The target is the iron transporter FeoA from Paraclostridium.

Target sequence: MSVNKLSIGSSGIVDYIFGENDFTRRLLALGCIEGTKITVKKIAPLGDPIIVNFRGFDIALRKKEAEYIKIK

Starting antibody Fv, numbered sequentially along each chain: VH: QITLKESGPTLVKPTQTLTLTCSFSGFSLSTIYYAVGWIRQPPGKALEWLALITNLFPDRHTTSLKTRLTISKDTSKNQVVLTMTNMDPVDTATYYCARLSYDTNSDDDPDFIWGQGTTVTVSS VL: ELVLTQPPSVSAAPGQKVTISCSGSSSDFEDNYVSWYQQLPGTAPKLLIYDNNVRESGIPDRFSGSKSGTSATLGITGLQTGDEADYYCGTNDDDDDSYVFGGGTELTVL

Here is the predicted structure of the unmutated complex.
């Protein structure tokens, strides 16, 4: 299951992040790793991006980017 | 108070390039909280989304017009510019710019605010 | 690719209730959130409802939204003559990385 499938206000525990690119390196630098709790806070106007919170940060993820964040 | 105003030519000949400017106040694109988008509406027809610019991710463009559209911003002037190449009579429409908010902290501020629109006619 | 279908028109009397439907042409519709827009005659559109059922700031609670797997619905109760407008649904098209509007519904208040 991926983060882009979570309902607003729902949380998941990160299992792994698929891929090695600038996006995945950015997430790692912010501390989004296996075991991190991630919460969907808002779906922006136009339905994309998804605003998530982890480790106290609000971060905008494109819906296709959120697909690569796999949750347990 | 948040406002957006579209400006540019009202008449363009086929094959010419259209350049529209969105001038806005009450927010800044130098932050991560906002985006500016463009939507058009042909006379008597439905809305069509065109493009979006923000500091959070690369520009977005509707797929059918991607090769014809360029969007850019000048954050110091509070302006966004849309360029559309090779204009055709079917591109006759009212063009709107709009602000989108990604901010999770304000329930009182609308998330989607439209300009008044500018009508562009493409005719020989 | 994703097409959103709305009835071309609906009508009802003042004080009545009306619903406007929006259905998507692909199975990806279930995974996307729907927004609703009002366009009063001669004016720019405005957002009414986003995230299927969340009212935009300043929108009265007689406007409501819902979504089930294959369709979304805008509901308007206590209909007023000032509600005469075109109404559009909109959602993200994930495959095209684009946003799509429905064809619009003209609401007439008798």
């Amino acid at each position: 299951m991926s983060v882009n499938k979570l309902s607003i206000g729902s949380s998941g525990i990160v299992d792994y992040i698929f891929g090695e690119n600038d996006f995945t390196r950015r997430l790692l630098a912010l501390g989004c790793i296996e075991g991190t709790k991630i919460t969907v806070k808002k779906i922006a106007p136009l339905g994309d991006p998804i605003i998530v919170n982890f480790r106290g940060f609000d971060i905008a993820l494109r819906k296709k980017e959120a697909e690569y964040i796999k949750i347990k | 108070q948040i406002t957006l105003k579209e400006s540019g030519p009202t008449l363009v000949k086929p094959t010419q390039t259209l350049t529209l400017t969105c001038s806005f106040s009450g927010f800044s694109l130098s932050t991560i909280y906002y985006a500016v988008g463009w939507i058009r509406q042909p006379p008597g027809k439905a809305l069509e989304w065109l493009a979006l610019i923000t500091n959070l991710f690369p520009d977005r463009h509707t797929t059918s017009l991607k090769t014809r559209l360029t969007i850019s911003k000048d954050t110091s002037k509070n302006q966004v510019v849309l360029t559309m190449t090779n204009m055709d009579p079917v591109d006759t429409a009212t063009y709107y710019c709009a602000r989108l908010s990604y901010d999770t902290n304000s329930d009182d501020d609308p998330d989607f605010i439209w300009g008044q629109g500018t009508t562009v006619t493409v005719s020989s | 690719e994703l097409v959103l279908t709305q009835p071309p028109s609906v009508s009802a009397a003042p004080g009545q209730k009306v619903t406007i439907s929006c259905s998507g042409s692909s199975s990806d519709f279930e995974d996307n959130y729907v927004s609703w827009y009002q366009q009063l005659p001669g004016t720019a559109p405005k957002l009414l409802i986003y995230d299927n059922n969340v009212r935009e700031s300043g929108i009265p609670d007689r406007f409501s939204g819902s979504k089930s797997g294959t369709s979304a619905t805008l509901g308007i109760t206590g209909l007023q003559t000032g509600d005469e407008a075109d109404y559009y649904c909109g959602t993200n098209d994930d495959d095209d990385d684009s946003y799509v509007f429905g064809g619009g519904t003209e609401l007439t208040v008798l």

All structures and binding changes here are computed, not measured.

The first mutant has T to N at heavy-chain position 31 and L to V at heavy-chain position 100, and its predicted effect is to improve binding. Position 31 makes no lasting contact either way, while the shorter side chain at 100, in CDR-H3, shifts from target L46 to P45. That may fit this hydrophobic loop better, though neither replacement is isolated. This becomes the parent sequence.

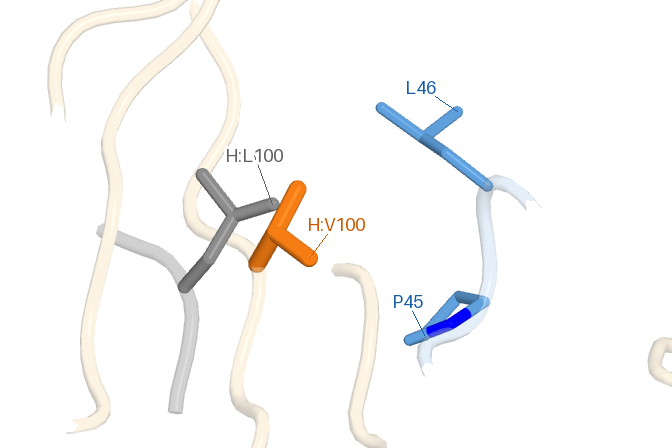
Heavy-chain L to V at position 100, with the old side chain gray, the new one orange, and target P45 and L46 blue. These views use one predicted model apiece and draw its polar contacts as dashes; the description keeps to bonds found in a majority of the models.

Next come T to P at heavy-chain position 104, P to N at heavy-chain 110 and N to W at light-chain 92: predicted binding deteriorates sharply versus the parent sequence. Proline cannot keep the threonine's hydrogen bond to target D58, but no reliable bound structure emerges, so the cause is unclear.

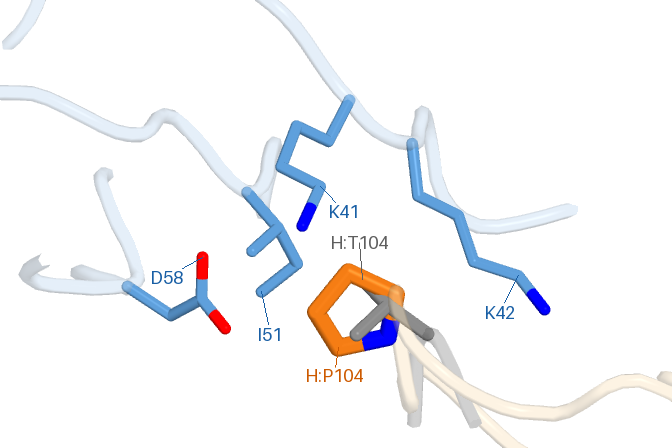
Heavy-chain T to P at position 104, near target K41, K42, I51 and D58.

Pairing T to P at heavy-chain position 104 with N to M at light-chain 32 has a strongly detrimental expected effect on affinity. The old side chains hydrogen bond to target D58 and K63, respectively. Losing both bonds may matter, but the mutant cannot be placed with confidence.

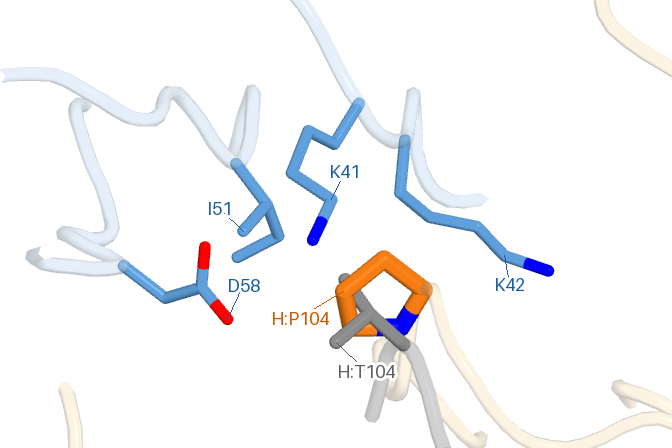
Heavy-chain T to P at position 104, beside target I51 and D58.

Taken together, the light-chain replacements N to Q at position 32, Y to F at 50 and D to W at 97 appear to disfavor modelled binding heavily. Tryptophan cannot reproduce the aspartate's salt bridge to target R62, a plausible cost, although the new contacts are too uncertain to read.

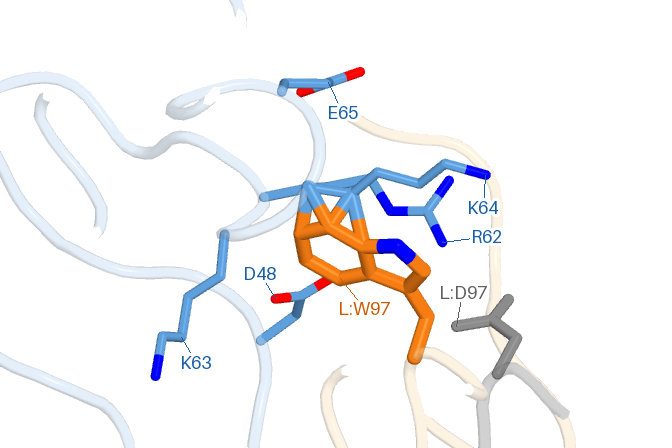
Light-chain D to W at position 97, near target D48, R62 and K64.

What S to N at heavy-chain position 101, T to P at heavy-chain 104 and N to W at light-chain 92 do to predicted binding is improve it. Light-chain N92 only grazes the target, whereas W92 lies against L46, G47 and D48, with a backbone-to-backbone hydrogen bond to L46. Heavy-chain P104 keeps target I51 and trades the D58 bond for packing against K41, while heavy-chain N101 stays marginal.

All three are carried forward. The same proline and tryptophan fare badly alongside heavy-chain N110, so their context evidently matters.

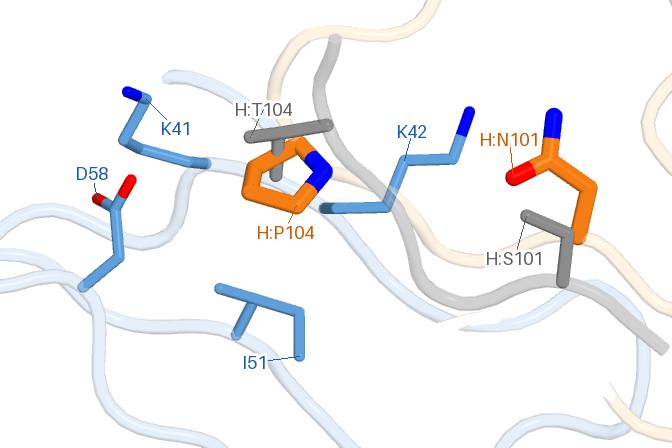
Heavy-chain T to P at position 104 and S to N at 101, with target K41, K42, I51 and D58.

With F to S at heavy-chain position 57, D to E at light-chain 31 and W to N at light-chain 92, computed binding deteriorates. Serine gives up packing against target P49, A60 and R62, and asparagine retains only G47 of the tryptophan's partners. Glutamate preserves the salt bridge to target K5, so lost aromatic packing seems the likelier cause.

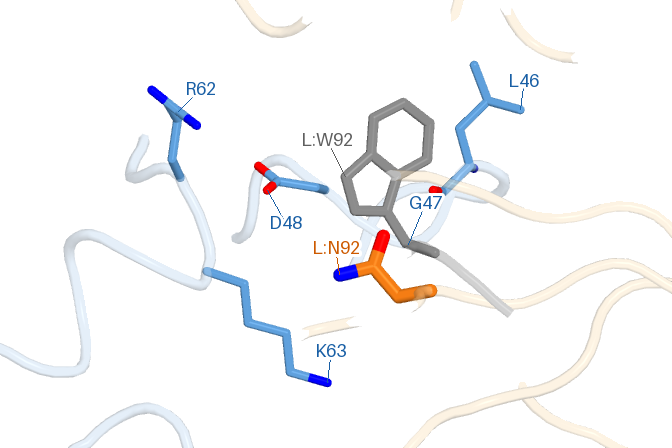
Light-chain W to N at position 92, with target L46, G47 and D48.

The expected effect of heavy-chain V to Y at position 100 and P to L at 104 is severely detrimental. In the parent sequence, valine rests against target P45 and L46, and proline against K41 and I51. Larger side chains may crowd these sites, but there is no dependable complex to check.

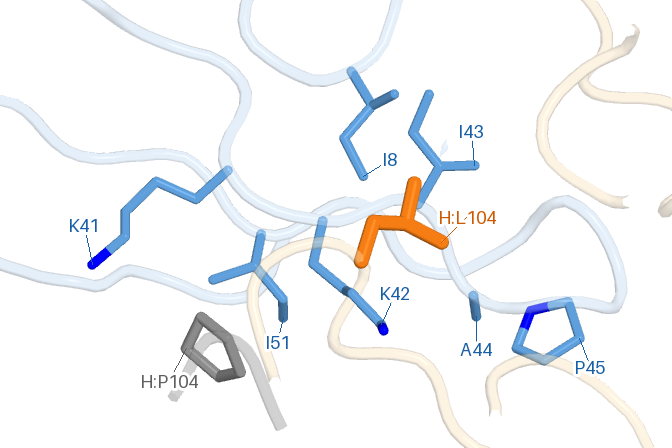
Heavy-chain P to L at position 104, overlaid on the parent's pose near target K41 and I51.

As a pair, heavy-chain F to H at position 57 and F to M at 112 appear to favor predicted binding, and both are kept. Flexible methionine still covers target P45 and L46. Histidine leaves target P49, A60 and R62 and merely brushes E65, while heavy-chain L56 picks up A60 and light-chain N32 regains its bond to target K63. These exchanges do not clearly explain the gain.

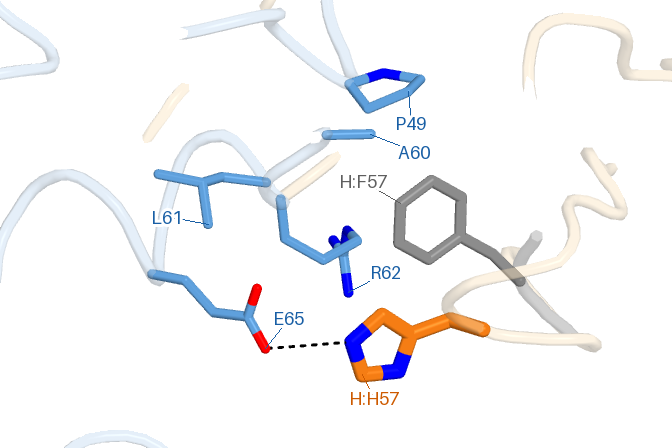
Heavy-chain F to H at position 57, with target P49, A60, R62 and E65.

Heavy-chain L to I at position 56 and H to F at 57 do essentially nothing to predicted binding. Isoleucine lets go of target P49, A60 and L61, and phenylalanine takes them over along with R62. The neighbours seem to compensate for each other, and the parent sequence stands.

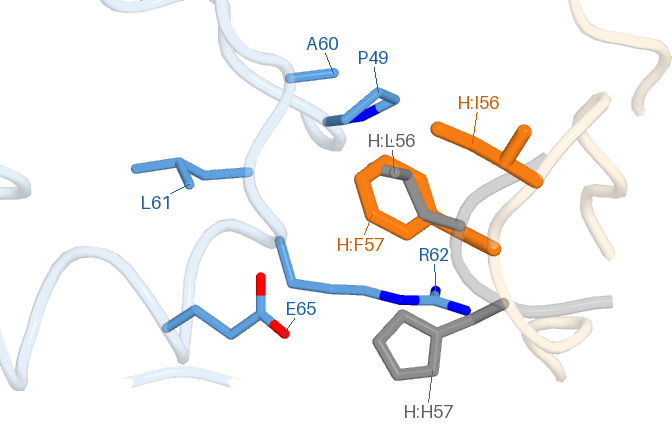
Heavy-chain H to F at position 57 and L to I at 56, with target P49, A60, L61 and R62.

Now take heavy-chain Y to F at position 102, P to V at 104 and M to Y at 112: modelled binding falls steeply. The original residues cover much of the target's nonpolar surface, including A44, P45, L46, P49 and I51. Without a trustworthy structure, no single replacement can be blamed.

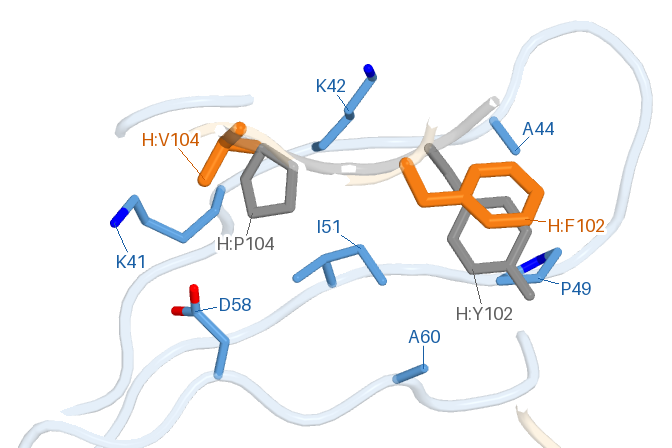
Heavy-chain Y to F at position 102 and P to V at 104, with target K41, A44, P49 and I51.

For heavy-chain Y to E at position 34 and H to F at 57, no real effect on affinity is expected, and neither is kept. Position 34 makes no stable contact before or after. Phenylalanine here only skims target E65, as histidine does, suggesting that position 57 is not a fixed anchor.

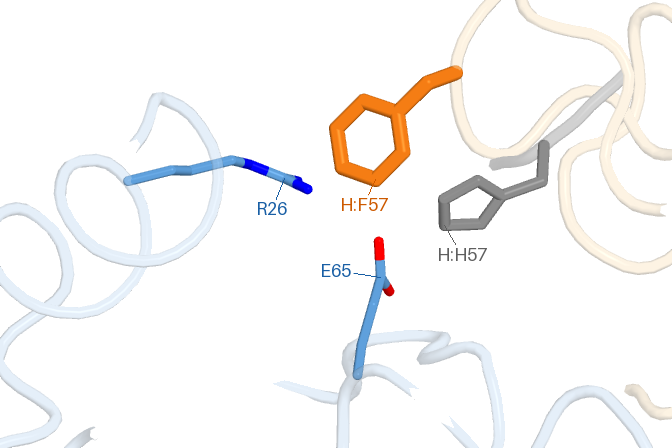
Heavy-chain H to F at position 57, with the parent overlaid on the new pose near target R26 and E65.

Together, P to Y at heavy-chain position 104 and Y to M at light-chain 99 appear to disfavor predicted binding strongly. The new tyrosine keeps target K41 and I51, adds K42 and hydrogen bonds to D58, while methionine still touches target L46. The contacts look richer and do not account for the loss.

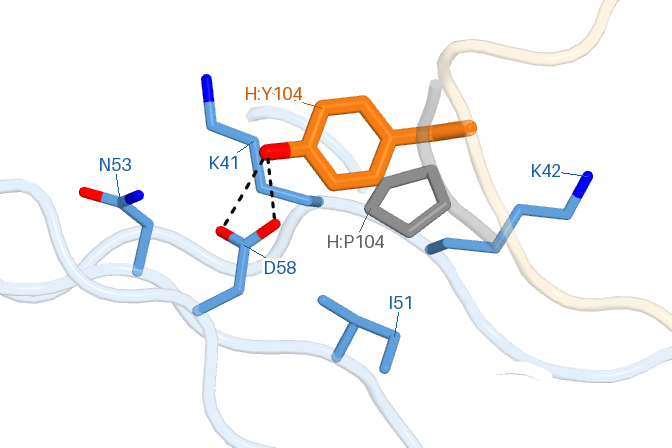
Heavy-chain P to Y at position 104, with target K41, K42, I51 and D58.

What D to S at heavy-chain position 111 and D to Y at light-chain 94 do to computed binding is reduce it greatly. The aspartates form salt bridges with target K42 and K63, respectively. Serine hardly reaches its lysine and tyrosine offers only packing, so the loss of charge pairing is a likely explanation.

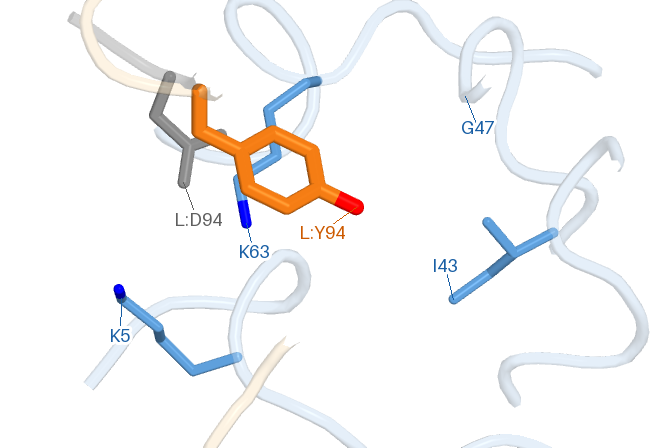
Light-chain D to Y at position 94, with target K5 and K63.

With T to Y at heavy-chain position 54 and D to S at light-chain 31, predicted binding improves over the parent sequence. Threonine scarcely reaches target P49, but tyrosine extends from CDR-H2 to pack against D48, P49 and R62 and hydrogen bond to both charged residues. A ring with a polar tip seems well suited to this mixed patch.

Serine holds target K5 by a hydrogen bond in place of a salt bridge, and light-chain D94 takes up that charge pairing. Both replacements are carried forward.

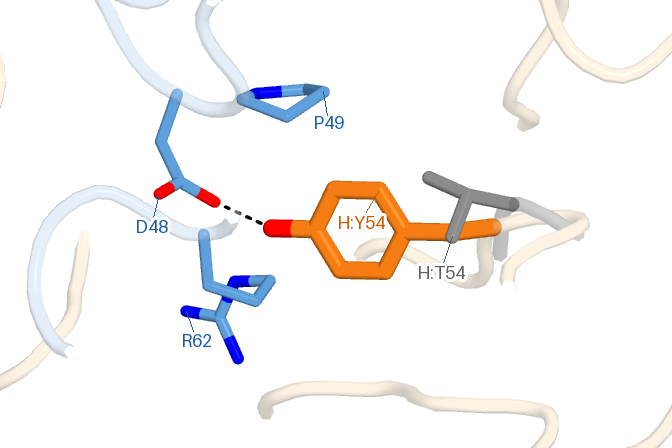
Heavy-chain T to Y at position 54, with target D48, P49 and R62.

The expected effect on affinity of heavy-chain Y to W at position 54 and P to H at 104 is detrimental. Tryptophan still packs against target P49 and R62 but loses the hydrogen bonds to D48 and R62. Histidine gains a bond to target D58 while leaving I51. Either trade could be responsible.

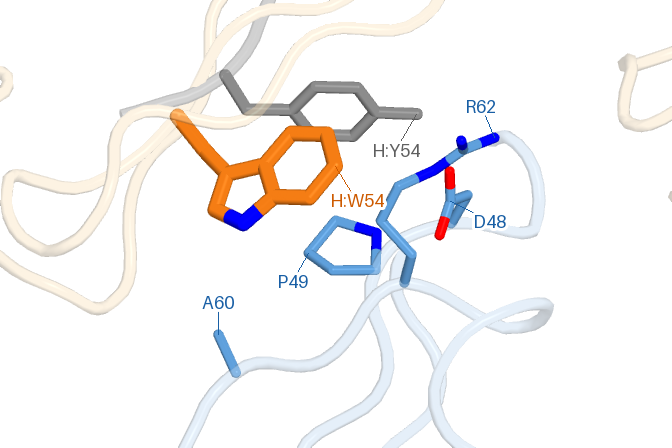
Heavy-chain Y to W at position 54, with target D48, P49 and R62.

In combination, heavy-chain Y to D at position 54 and D to I at 111 appear to disfavor modelled binding. The new aspartate pairs with target R62, but lacks the ring's packing and sits near the like-charged D48. Isoleucine keeps target P45 and forfeits the K42 salt bridge, probably a further cost.

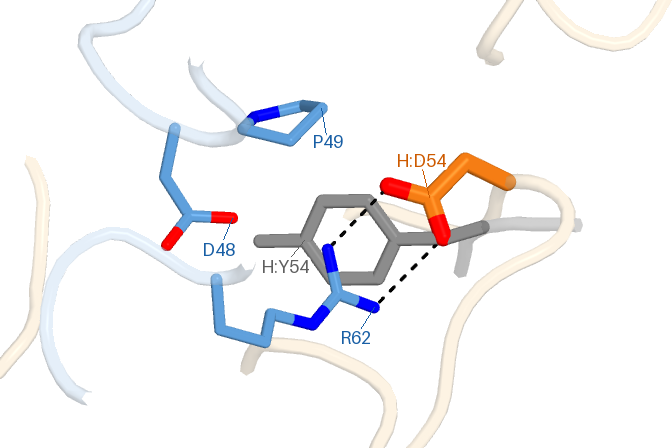
Heavy-chain Y to D at position 54, with target D48, P49 and R62.

Light-chain D to K at position 51 and W to R at 92 reduce predicted binding drastically. Position 51 touches target I8 either way. Arginine gains a salt bridge to target D48, but abandons L46 and G47 and approaches the positive R62, while heavy-chain Y54 loses its hydrogen bonds. Extra positive charge probably suits this basic surface poorly.

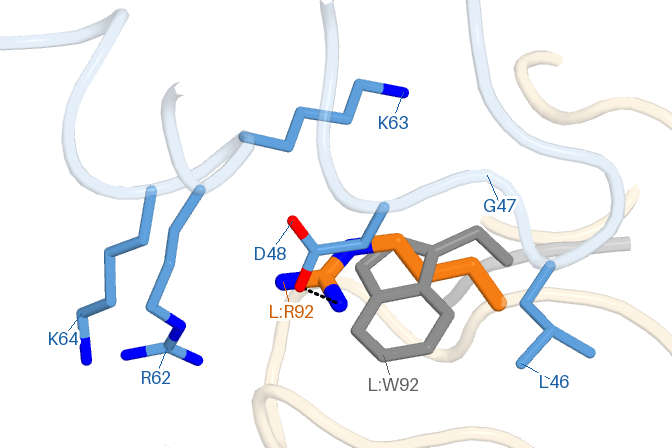
Light-chain W to R at position 92, with target L46, G47, D48 and R62.

With light-chain D to G at position 94 and D to T at 97, computed binding deteriorates severely. The first aspartate bridges to target K5 and K63, and the second to R62 and K64. Neither new residue holds a contact, which again points to a need for acidic partners.

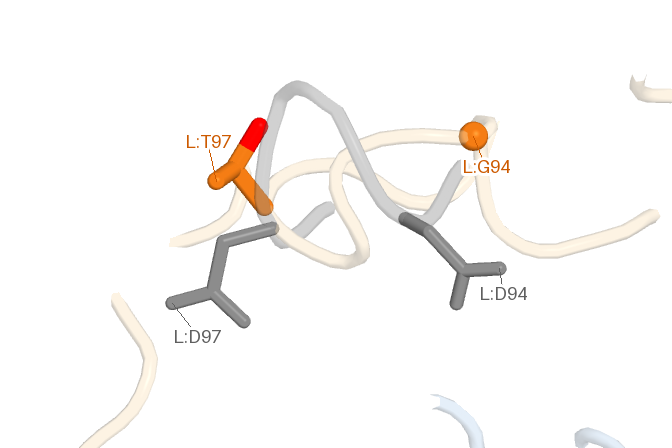
Light-chain D to T at position 97 and D to G at 94, with the parent overlaid on the new pose and no target residue close enough to draw.

The best design overall is the mutant that introduces heavy-chain Y54 and light-chain S31, and it is predicted to bind far better than the start, with a confidently modelled interface. It also inherits heavy-chain N31, H57, V100, N101, P104 and M112, and light-chain W92.

Final sequence: VH: QITLKESGPTLVKPTQTLTLTCSFSGFSLSNIYYAVGWIRQPPGKALEWLALIYNLHPDRHTTSLKTRLTISKDTSKNQVVLTMTNMDPVDTATYYCARVNYDPNSDDDPDMIWGQGTTVTVSS VL: ELVLTQPPSVSAAPGQKVTISCSGSSSDFESNYVSWYQQLPGTAPKLLIYDNNVRESGIPDRFSGSKSGTSATLGITGLQTGDEADYYCGTWDDDDDSYVFGGGTELTVL

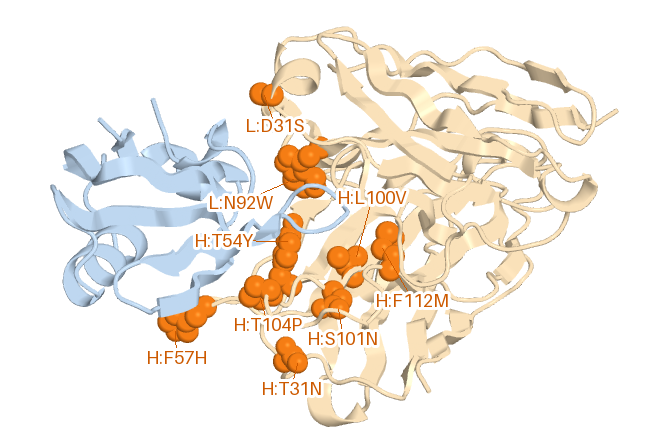
The final complex, with the target pale blue, the binder pale orange and side chains that differ from the start as orange spheres.

For this target, the predictions favor hydrophobic cover around P45 and L46, supplied by heavy-chain V100 and M112 and light-chain W92 and Y99. They favor tyrosine at heavy-chain 54, where it both packs and hydrogen bonds at target D48 and R62, with heavy-chain Y102 and a compact P104 over target I51. Around this core they prefer acids: heavy-chain D111 for target K42, light-chain D94 for target K5 and K63, and light-chain D97 for target R62 and K64.

Heavy-chain 57 seems to accept either histidine or phenylalanine. Things to avoid are removing those acids, adding positive charge near target R62, and putting bulky residues at heavy-chain 100 or 104. Since every mutant combines replacements, each of these preferences is an inference.